A tryptophan in the loop near the end of the chain is the landmark of this site on a glutaredoxin domain-containing protein from the Terrabacteria group. The rest of the site is built from helices and strands rich in hydrophobic side chains, interspersed with polar and basic ones. A minibinder of 94 residues is set against this surface and altered stepwise, each variant being made from, and compared with, the best design so far, called the working design. All structures here are computer models, and all effects on binding are predicted from them rather than measured.

Target sequence: MRLLCEMGDAQAVLYGSDGERESNAMIELLNELGVKFEYRAVDRDPAATKEWEQLDGERLPMLRFGNHAIIRGFDRIKIQQLFGWVGC

Starting binder sequence: SEKELNFLKKVQKILFEKFGKTEKGGQLAAMYFNFFLMIVKNGYSADEMKELFDEEFEERVKNFDKEVYKLYKKTKKEALELMIKLLKEYEKLN

Backbone model:
């Protein structure tokens, strides 16, 4: 159990905006599922804005894990299907 | 625990290198890796992994995303064979 939670920790980056409803909902969902992530504020951090734009960011939130796995926008069911196997 | 963590990081790297070269492929690689983690968490055998892959995992991918499911259908035989091999290696650590 602890091992699996630690594995989830190292790999997720969430791009969002403070106060934006779907970004906050994604944070809550990832916490509920036990997925650890690094939050990057696209509205406050120029580096985060640049990263998000370079990954063709059109919407927030955007979840990235690994080099290529990107989920765009908030989709509760899709996130649950992706992470629901390994919960904490 | 540290040996198991390093092996699981290796598994993740292998699955993403093989299946995760595109955005949709990356989503599929993550699903394969999360399936592998579920198998090791629960101590399932290779035979049980096969059953769960064919019955439960396939349905989960089908309901996840149409394009990911297309990639799954093309890659599922190779992915299952690889994960069974990796599971047997993982079992030798214990």

At the start, the binder's first helix lies against target Leu3, Met7 and Phe65. In its second helix, Glu23 forms a salt bridge with target Arg72, while Gln27 and Asn34 hydrogen-bond to the target backbone at Ile70 and Leu82, respectively. The tryptophan, target Trp85, meets binder Met38 and Arg60. Binder Phe64 rests on target Lys78, Gln81 and Leu82, and the adjoining Asp65 pairs with the charge of that lysine.

The replacement p.Phe64Tyr, in the binder's third helix, is predicted to be neutral. Tyrosine keeps the aromatic ring and its packing against target Lys78 and Gln81 but lets go of Leu82, which binder Met31 now contacts. Farther off, some packing on target Leu3 and Leu4 is lost. The added hydroxyl seems tolerated without offering anything, and the starting sequence remains the working design.

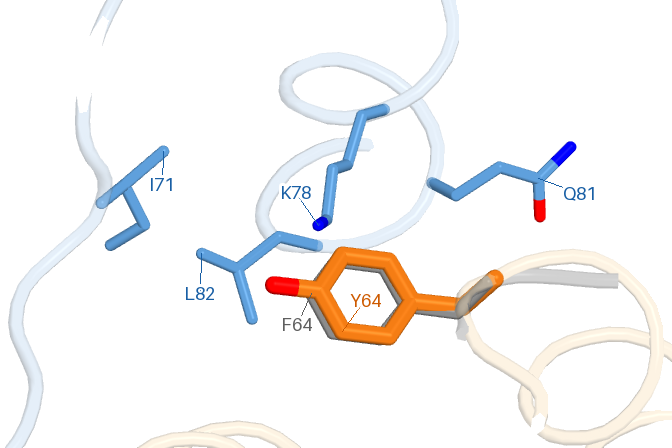
The replacement p.Phe64Tyr, with the old side chain in gray, the new one in orange, and target Ile71, Lys78, Gln81 and Leu82 in blue. Only one of the repeated predictions is pictured each time, with dashes for its possible hydrogen bonds; the discussion ignores those that don't recur across predictions.

In the second helix, p.Glu23Ile ranks worse. Glutamate lies against target Ile70 and offers its carboxylate to Arg72, whereas isoleucine can supply only hydrocarbon. The variant cannot be placed on the target with confidence, so loss of the salt bridge is an explanation inferred from chemistry. Glutamate stays.

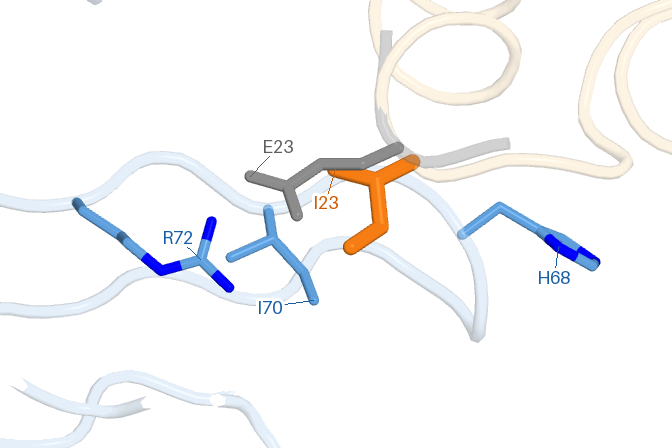
The site of p.Glu23Ile, with target His68, Ile70 and Arg72.

The variant p.Phe64Asp gives a predicted loss and is set aside. A broad ring that covers target Lys78, Gln81 and Leu82 becomes a short, charged side chain, and no reliable arrangement of the complex emerges. Aspartate could in principle pair with the lysine, but that prospect apparently does not repay the missing nonpolar surface.

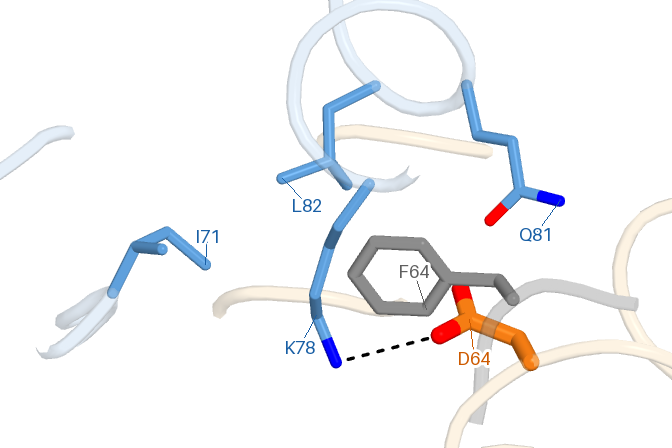
Target Ile71, Lys78, Gln81 and Leu82 around p.Phe64Asp.

In the first helix, p.Gln12Lys is predicted to be beneficial. Glutamine only grazes target Met7, and lysine is just as lightly engaged with target Glu6, Gly8 and Asp9. Binder Phe16 gains contact with target Gly66, while binder Lys9 leaves Met7. A positive charge near acidic residues may be favorable, although no salt bridge forms and the contacts offer no firm explanation. Lys12 enters the working design.

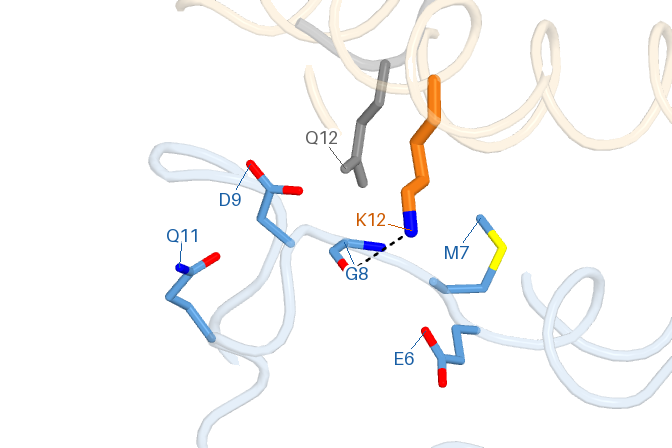
The replacement p.Gln12Lys beside target Glu6, Met7, Gly8, Asp9 and Gln11.

With p.Thr22Ser, in the loop before the binder's second helix, the ranking is essentially unchanged. Either side chain merely brushes target His68 and Ala69, so the methyl group of threonine probably contributes little. Elsewhere, binder Lys9 regains target Met7 and binder Asn34 loses target Val86. The working design keeps threonine.

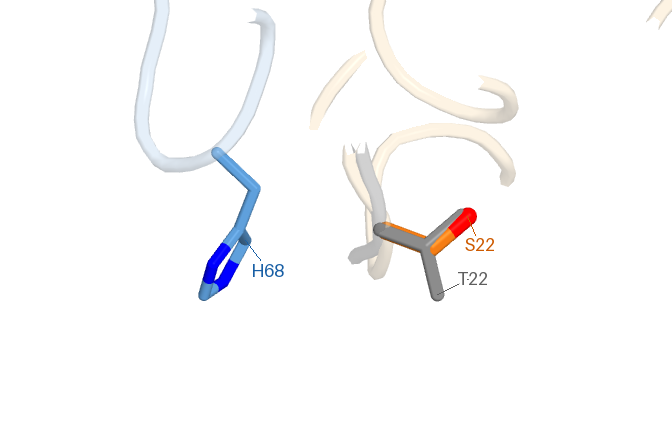
The replacement p.Thr22Ser near target His68.

The variant p.Glu23Leu is predicted to be strongly deleterious and is dropped. The glutamate that engages target Ile70 and Arg72 is again removed, and again the binder's placement is uncertain. Leucine generally suits a helix better than isoleucine does, so their shared loss points toward the missing charge more than toward poor helix formation.

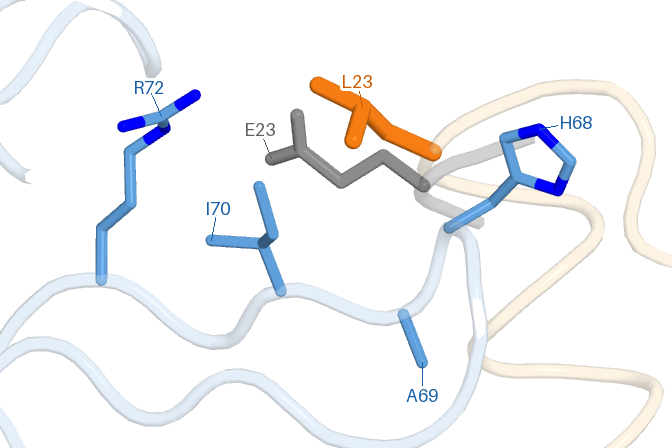
Target His68, Ala69, Ile70 and Arg72 at the site of p.Glu23Leu.

The first-helix replacement p.Phe16His is expected neither to help nor to hurt. Phenylalanine lies against target Phe65 and Gly66; histidine retains only Gly66, while binder Lys9 picks up target Met7. The contact between the phenyl rings thus appears dispensable. The working design is unchanged.

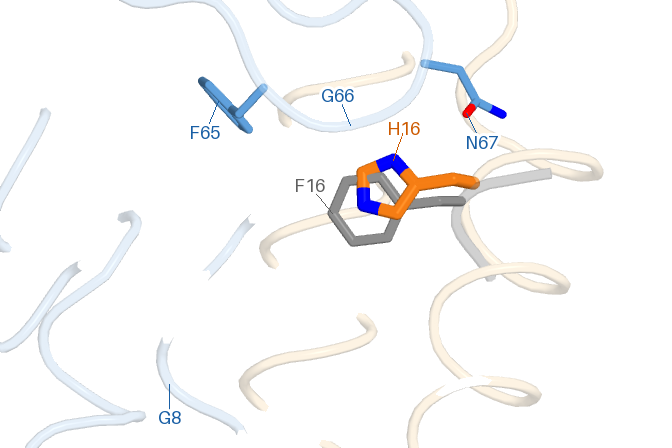
The replacement p.Phe16His, with target Gly8, Phe65, Gly66 and Asn67.

The same exchange in the third helix, p.Phe64His, makes binding less likely, by the model. Histidine still reaches target Lys78, Gln81 and Leu82, and binder Lys9 gains target Met7, so the contacts alone do not explain the loss. Taken with tyrosine and aspartate, the result suggests that this position needs a large, mostly nonpolar ring, for which imidazole is too small and polar. Phe64 is retained.

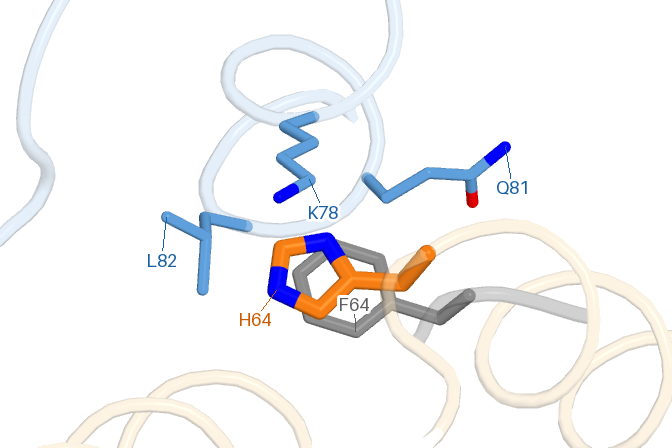
The replacement p.Phe64His against target Lys78, Gln81 and Leu82.

Made again, now in the design carrying Lys12, p.Phe64Asp ranks far worse. The ring that lies on target Lys78, Gln81 and Leu82 is gone, and the model settles on no dependable binding geometry. Agreement across the two backgrounds strengthens the inference that a small anion does not suit this patch, and the variant is discarded.

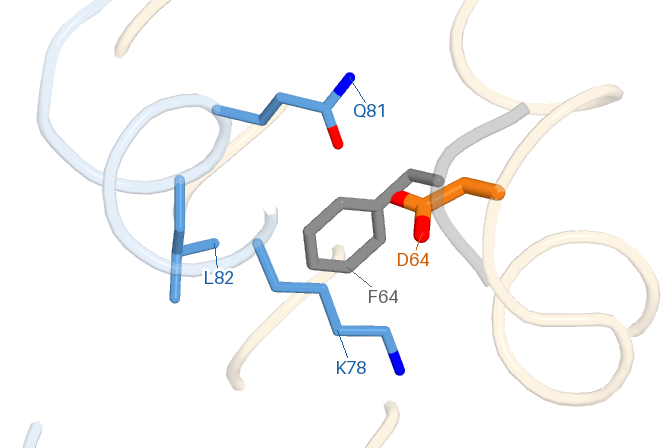
The p.Phe64Asp variant laid onto the earlier design's pose, with target Lys78, Gln81 and Leu82.

A predicted gain follows p.Asn34Thr, in the second helix. Threonine preserves asparagine's hydrogen bond to the backbone of target Leu82 and its contact with Val86, and adds packing against Phe83. Its hydroxyl and methyl groups plausibly suit a spot where polar backbone lies among hydrophobic side chains. Binder Lys9, Phe33 and Leu37 also gain target Met7, Phe65 and Leu3, respectively, although binder Phe64 loses Leu82. Thr34 is carried forward.

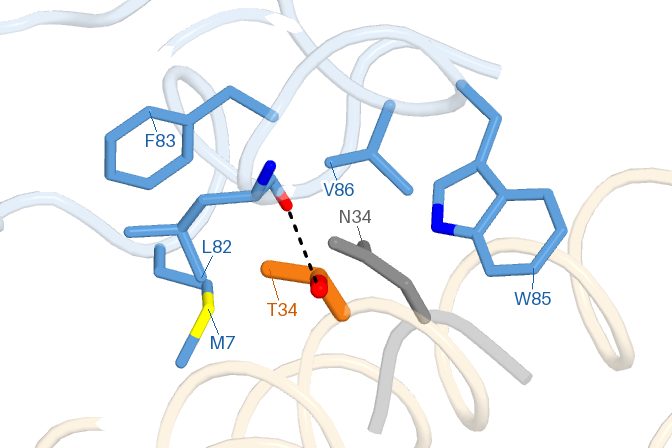
The replacement p.Asn34Thr among target Met7, Leu82, Phe83, Trp85 and Val86.

In the third helix, p.Arg60Tyr brings a large predicted loss. In the working design, arginine lies on target Trp85 and hydrogen-bonds to the backbone of Gln80 and Gln81. Tyrosine touches Gln81 and Trp85 but makes no such bonds, and packing also lapses between binder Met31 and target Leu82 and between binder Phe64 and target Ile71. An aromatic ring seems a poor substitute for a guanidinium group that can donate to backbone carbonyls. Arginine stays.

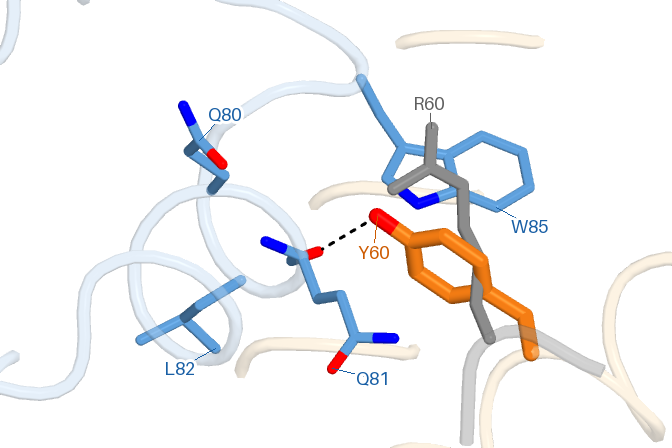
Target Gln80, Gln81, Leu82 and Trp85 around p.Arg60Tyr.

The double variant p.Leu8Met + p.Glu23Arg is expected to hurt severely and is not kept. It alters the first-helix leucine that contacts target Leu3 and reverses the charge facing target Arg72, leaving no trustworthy model of the complex. Losing the salt bridge, perhaps with added repulsion, would fit the other results at binder position 23, but the effect of methionine cannot be separated out.

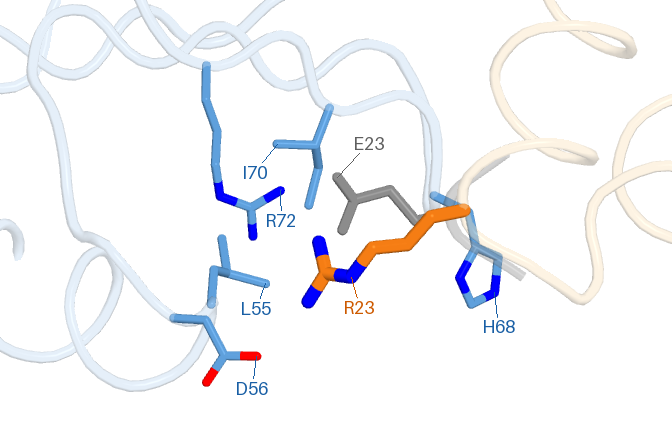
The p.Glu23Arg replacement, with target Leu55, Asp56, His68, Ile70 and Arg72.

The variant p.Phe16Glu ranks better and becomes the working design. Where phenylalanine rests on target Phe65 and Gly66, glutamate only skims these residues and Asn67. New packing appears elsewhere, between binder Leu37 and target Val86 and between binder Asn63 and target Gln81. The local contacts do not readily account for the gain, though a flexible, charged side chain may suit the edge of this target loop better than a ring.

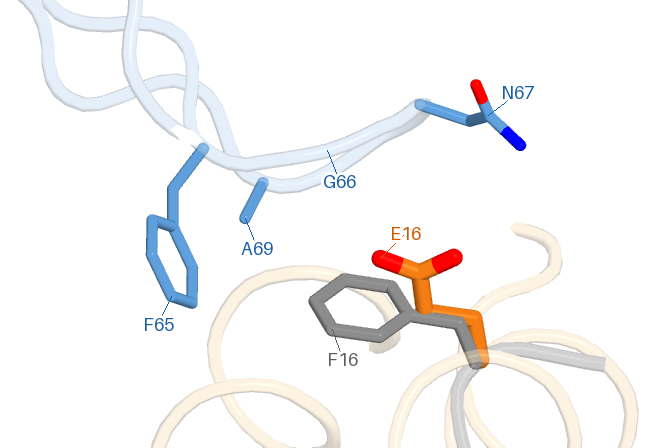
The replacement p.Phe16Glu beside target Phe65, Gly66, Asn67 and Ala69.

In the second helix, p.Gly26Arg is predicted to be deleterious. Glycine hardly meets target His68 and Ala69, whereas arginine lies against them and hydrogen-bonds to the His68 backbone. Target Phe65 gains binder Thr34 but loses binder Lys12, and binder Glu23 no longer rests on target Ile70. The added bulk may disturb neighboring interactions that are worth more than the new ones. Glycine is retained.

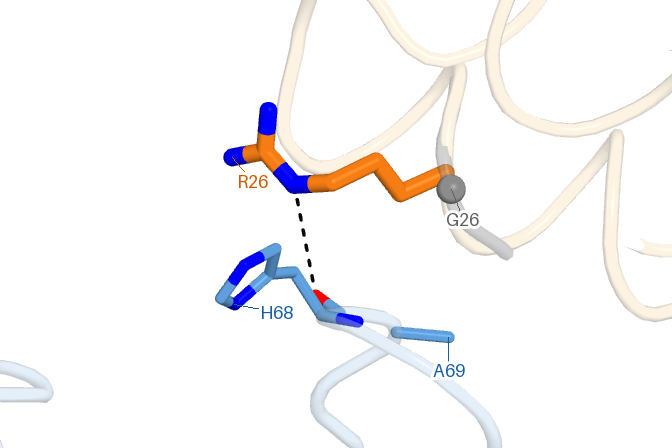
The replacement p.Gly26Arg, with target His68 and Ala69.

Together, p.Phe35Ala + p.Lys41Arg, both in the second helix, make the design more likely to bind, by the model. Alanine gives up most of phenylalanine's contact with target Trp85. Arginine keeps lysine's packing on target Met1 and adds a hydrogen bond to the Trp85 backbone, while binder Phe64 recovers target Leu82. The benefit could come from the new bond, from extra room around the tryptophan, or from both. The pair is carried forward.

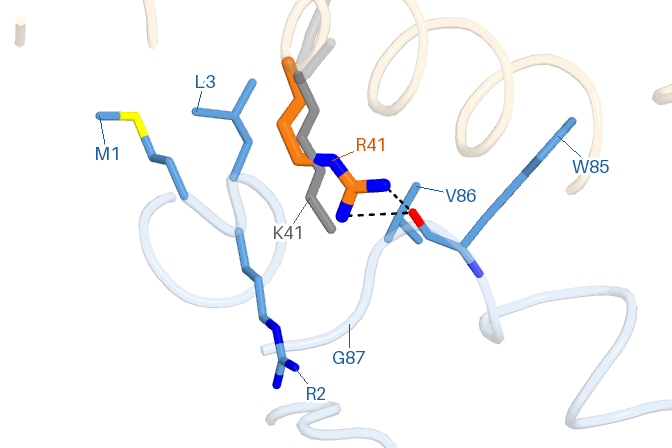
The p.Lys41Arg replacement, with target Met1, Arg2, Leu3, Trp85, Val86 and Gly87.

The variant p.Arg60Leu ranks far worse and is set aside. Leucine preserves packing against target Gln81 and Trp85, but its side chain cannot hydrogen-bond to the backbone of Gln80 and Gln81. Binder Met31 and Asn63 also lose Gln81, and binder Phe64 loses target Ile71. Since aromatic and aliphatic replacements both reach the tryptophan yet fare badly, the backbone bonds are the likeliest source of arginine's value.

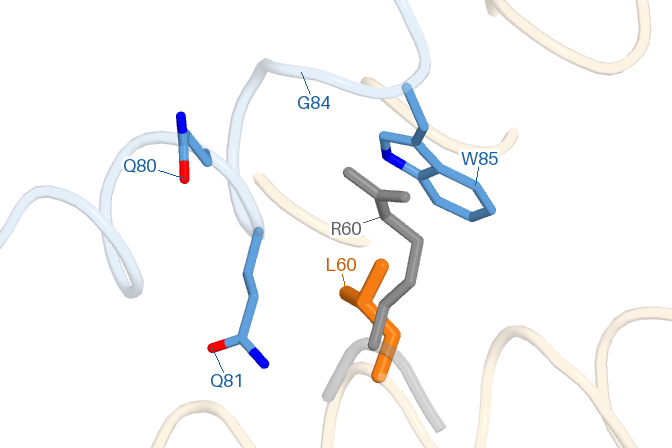
Target Gln80, Gln81, Gly84 and Trp85 around p.Arg60Leu.

Nearby in the third helix, p.Phe57Leu is predicted to be neutral. Leucine contacts target Trp85 as phenylalanine does, suggesting that hydrophobic bulk suffices here without aromaticity. Binder Thr34 gains a hydrogen bond to the tryptophan, while binder Leu5 and Lys9 lose target Glu6 and Met7, respectively. The working design keeps Phe57.

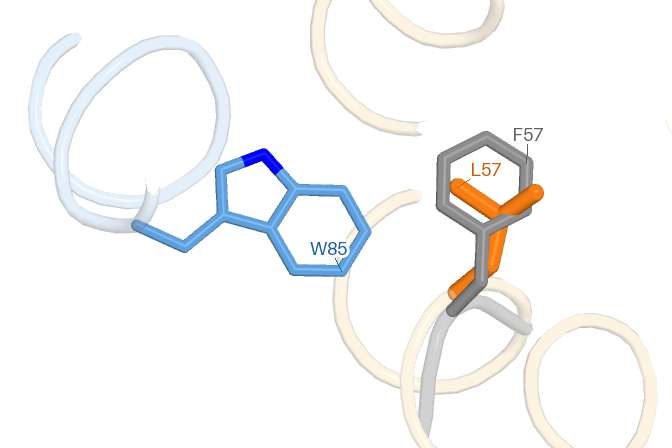
The replacement p.Phe57Leu against target Trp85.

In the first helix, p.Lys12Met is expected to help, and it joins the working design. By this stage lysine lies against target Phe65; methionine keeps that contact and extends it to Gly66. Binder Glu16 gains packing on target Asn67 and binder Thr34 on Phe65, while binder Lys9 and Arg60 lose packing on target Met7 and Gln81, respectively. Lysine and methionine both offer more nonpolar length than the original glutamine, and methionine presumably does better by bringing no charge to the aromatic ring.

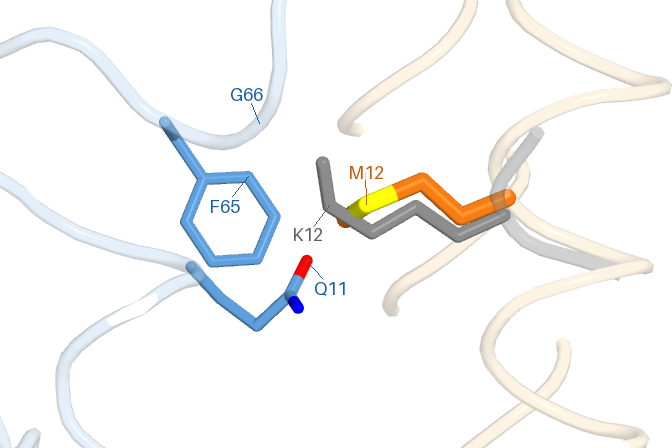
The replacement p.Lys12Met beside target Gln11, Phe65 and Gly66.

Restoring a starting residue with p.Glu16Phe produces a predicted loss. In the working design, glutamate now hydrogen-bonds to the backbone and side chain of target Asn67 and lies against Asn67 and His68. Phenylalanine trades those bonds for packing across target Phe65, Gly66, His68 and Ala69. Binder Met12 loses Gly66, while binder Lys9 gains packing and a backbone hydrogen bond at target Met7. Polar recognition of this loop appears to outweigh broader coverage, so glutamate stays.

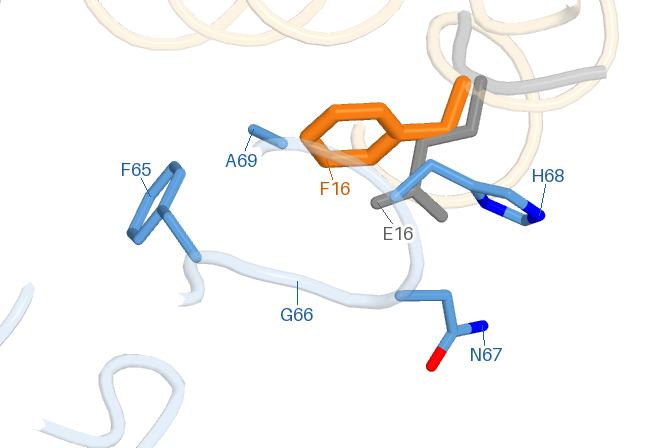
The replacement p.Glu16Phe, with target Phe65, Gly66, Asn67, His68 and Ala69.

The best design overall is therefore p.Gln12Met + p.Phe16Glu + p.Asn34Thr + p.Phe35Ala + p.Lys41Arg. It ranks far better than the starting binder, and its interface is predicted with confidence.

Final binder sequence: SEKELNFLKKVMKILEEKFGKTEKGGQLAAMYFTAFLMIVRNGYSADEMKELFDEEFEERVKNFDKEVYKLYKKTKKEALELMIKLLKEYEKLN

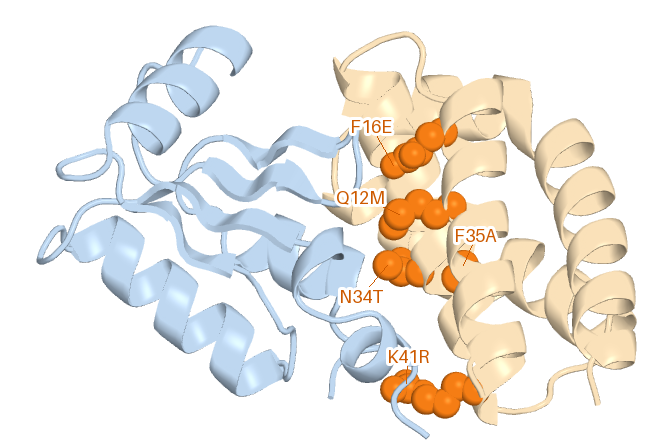
The whole final complex, with the target in pale blue, the binder in pale orange, and side chains that differ from the start as orange spheres.

For this target, the predictions favor a binder that surrounds Trp85 with packing and hydrogen-bonds to the backbone nearby. Binder Met38 and Phe57 are part of that packing, and leucine serves about equally at 57. Binder Arg60 bonds to the target backbone at Gln80 and Gln81, and the small, partly nonpolar Thr34 does so at Leu82. Binder Arg41 reaches the backbone of target Trp85 and Gly87, though its benefit is seen only together with Ala35. Around this center, the favored binder residues are a large aromatic at 64, a glutamate at 23 facing target Arg72, a flexible hydrophobe at 12 against target Phe65, and a glutamate at 16 beside target Asn67.

The predictions disfavor removing the negative charge at binder position 23, giving up arginine's hydrogen bonds at 60, placing a smaller polar residue at 64, putting a bulky arginine at 26, or returning phenylalanine to 16. At these positions a replacement can preserve or even add contacts and still rank worse, so the modelled interface seems to depend more on matching each patch's chemistry than on covering more surface.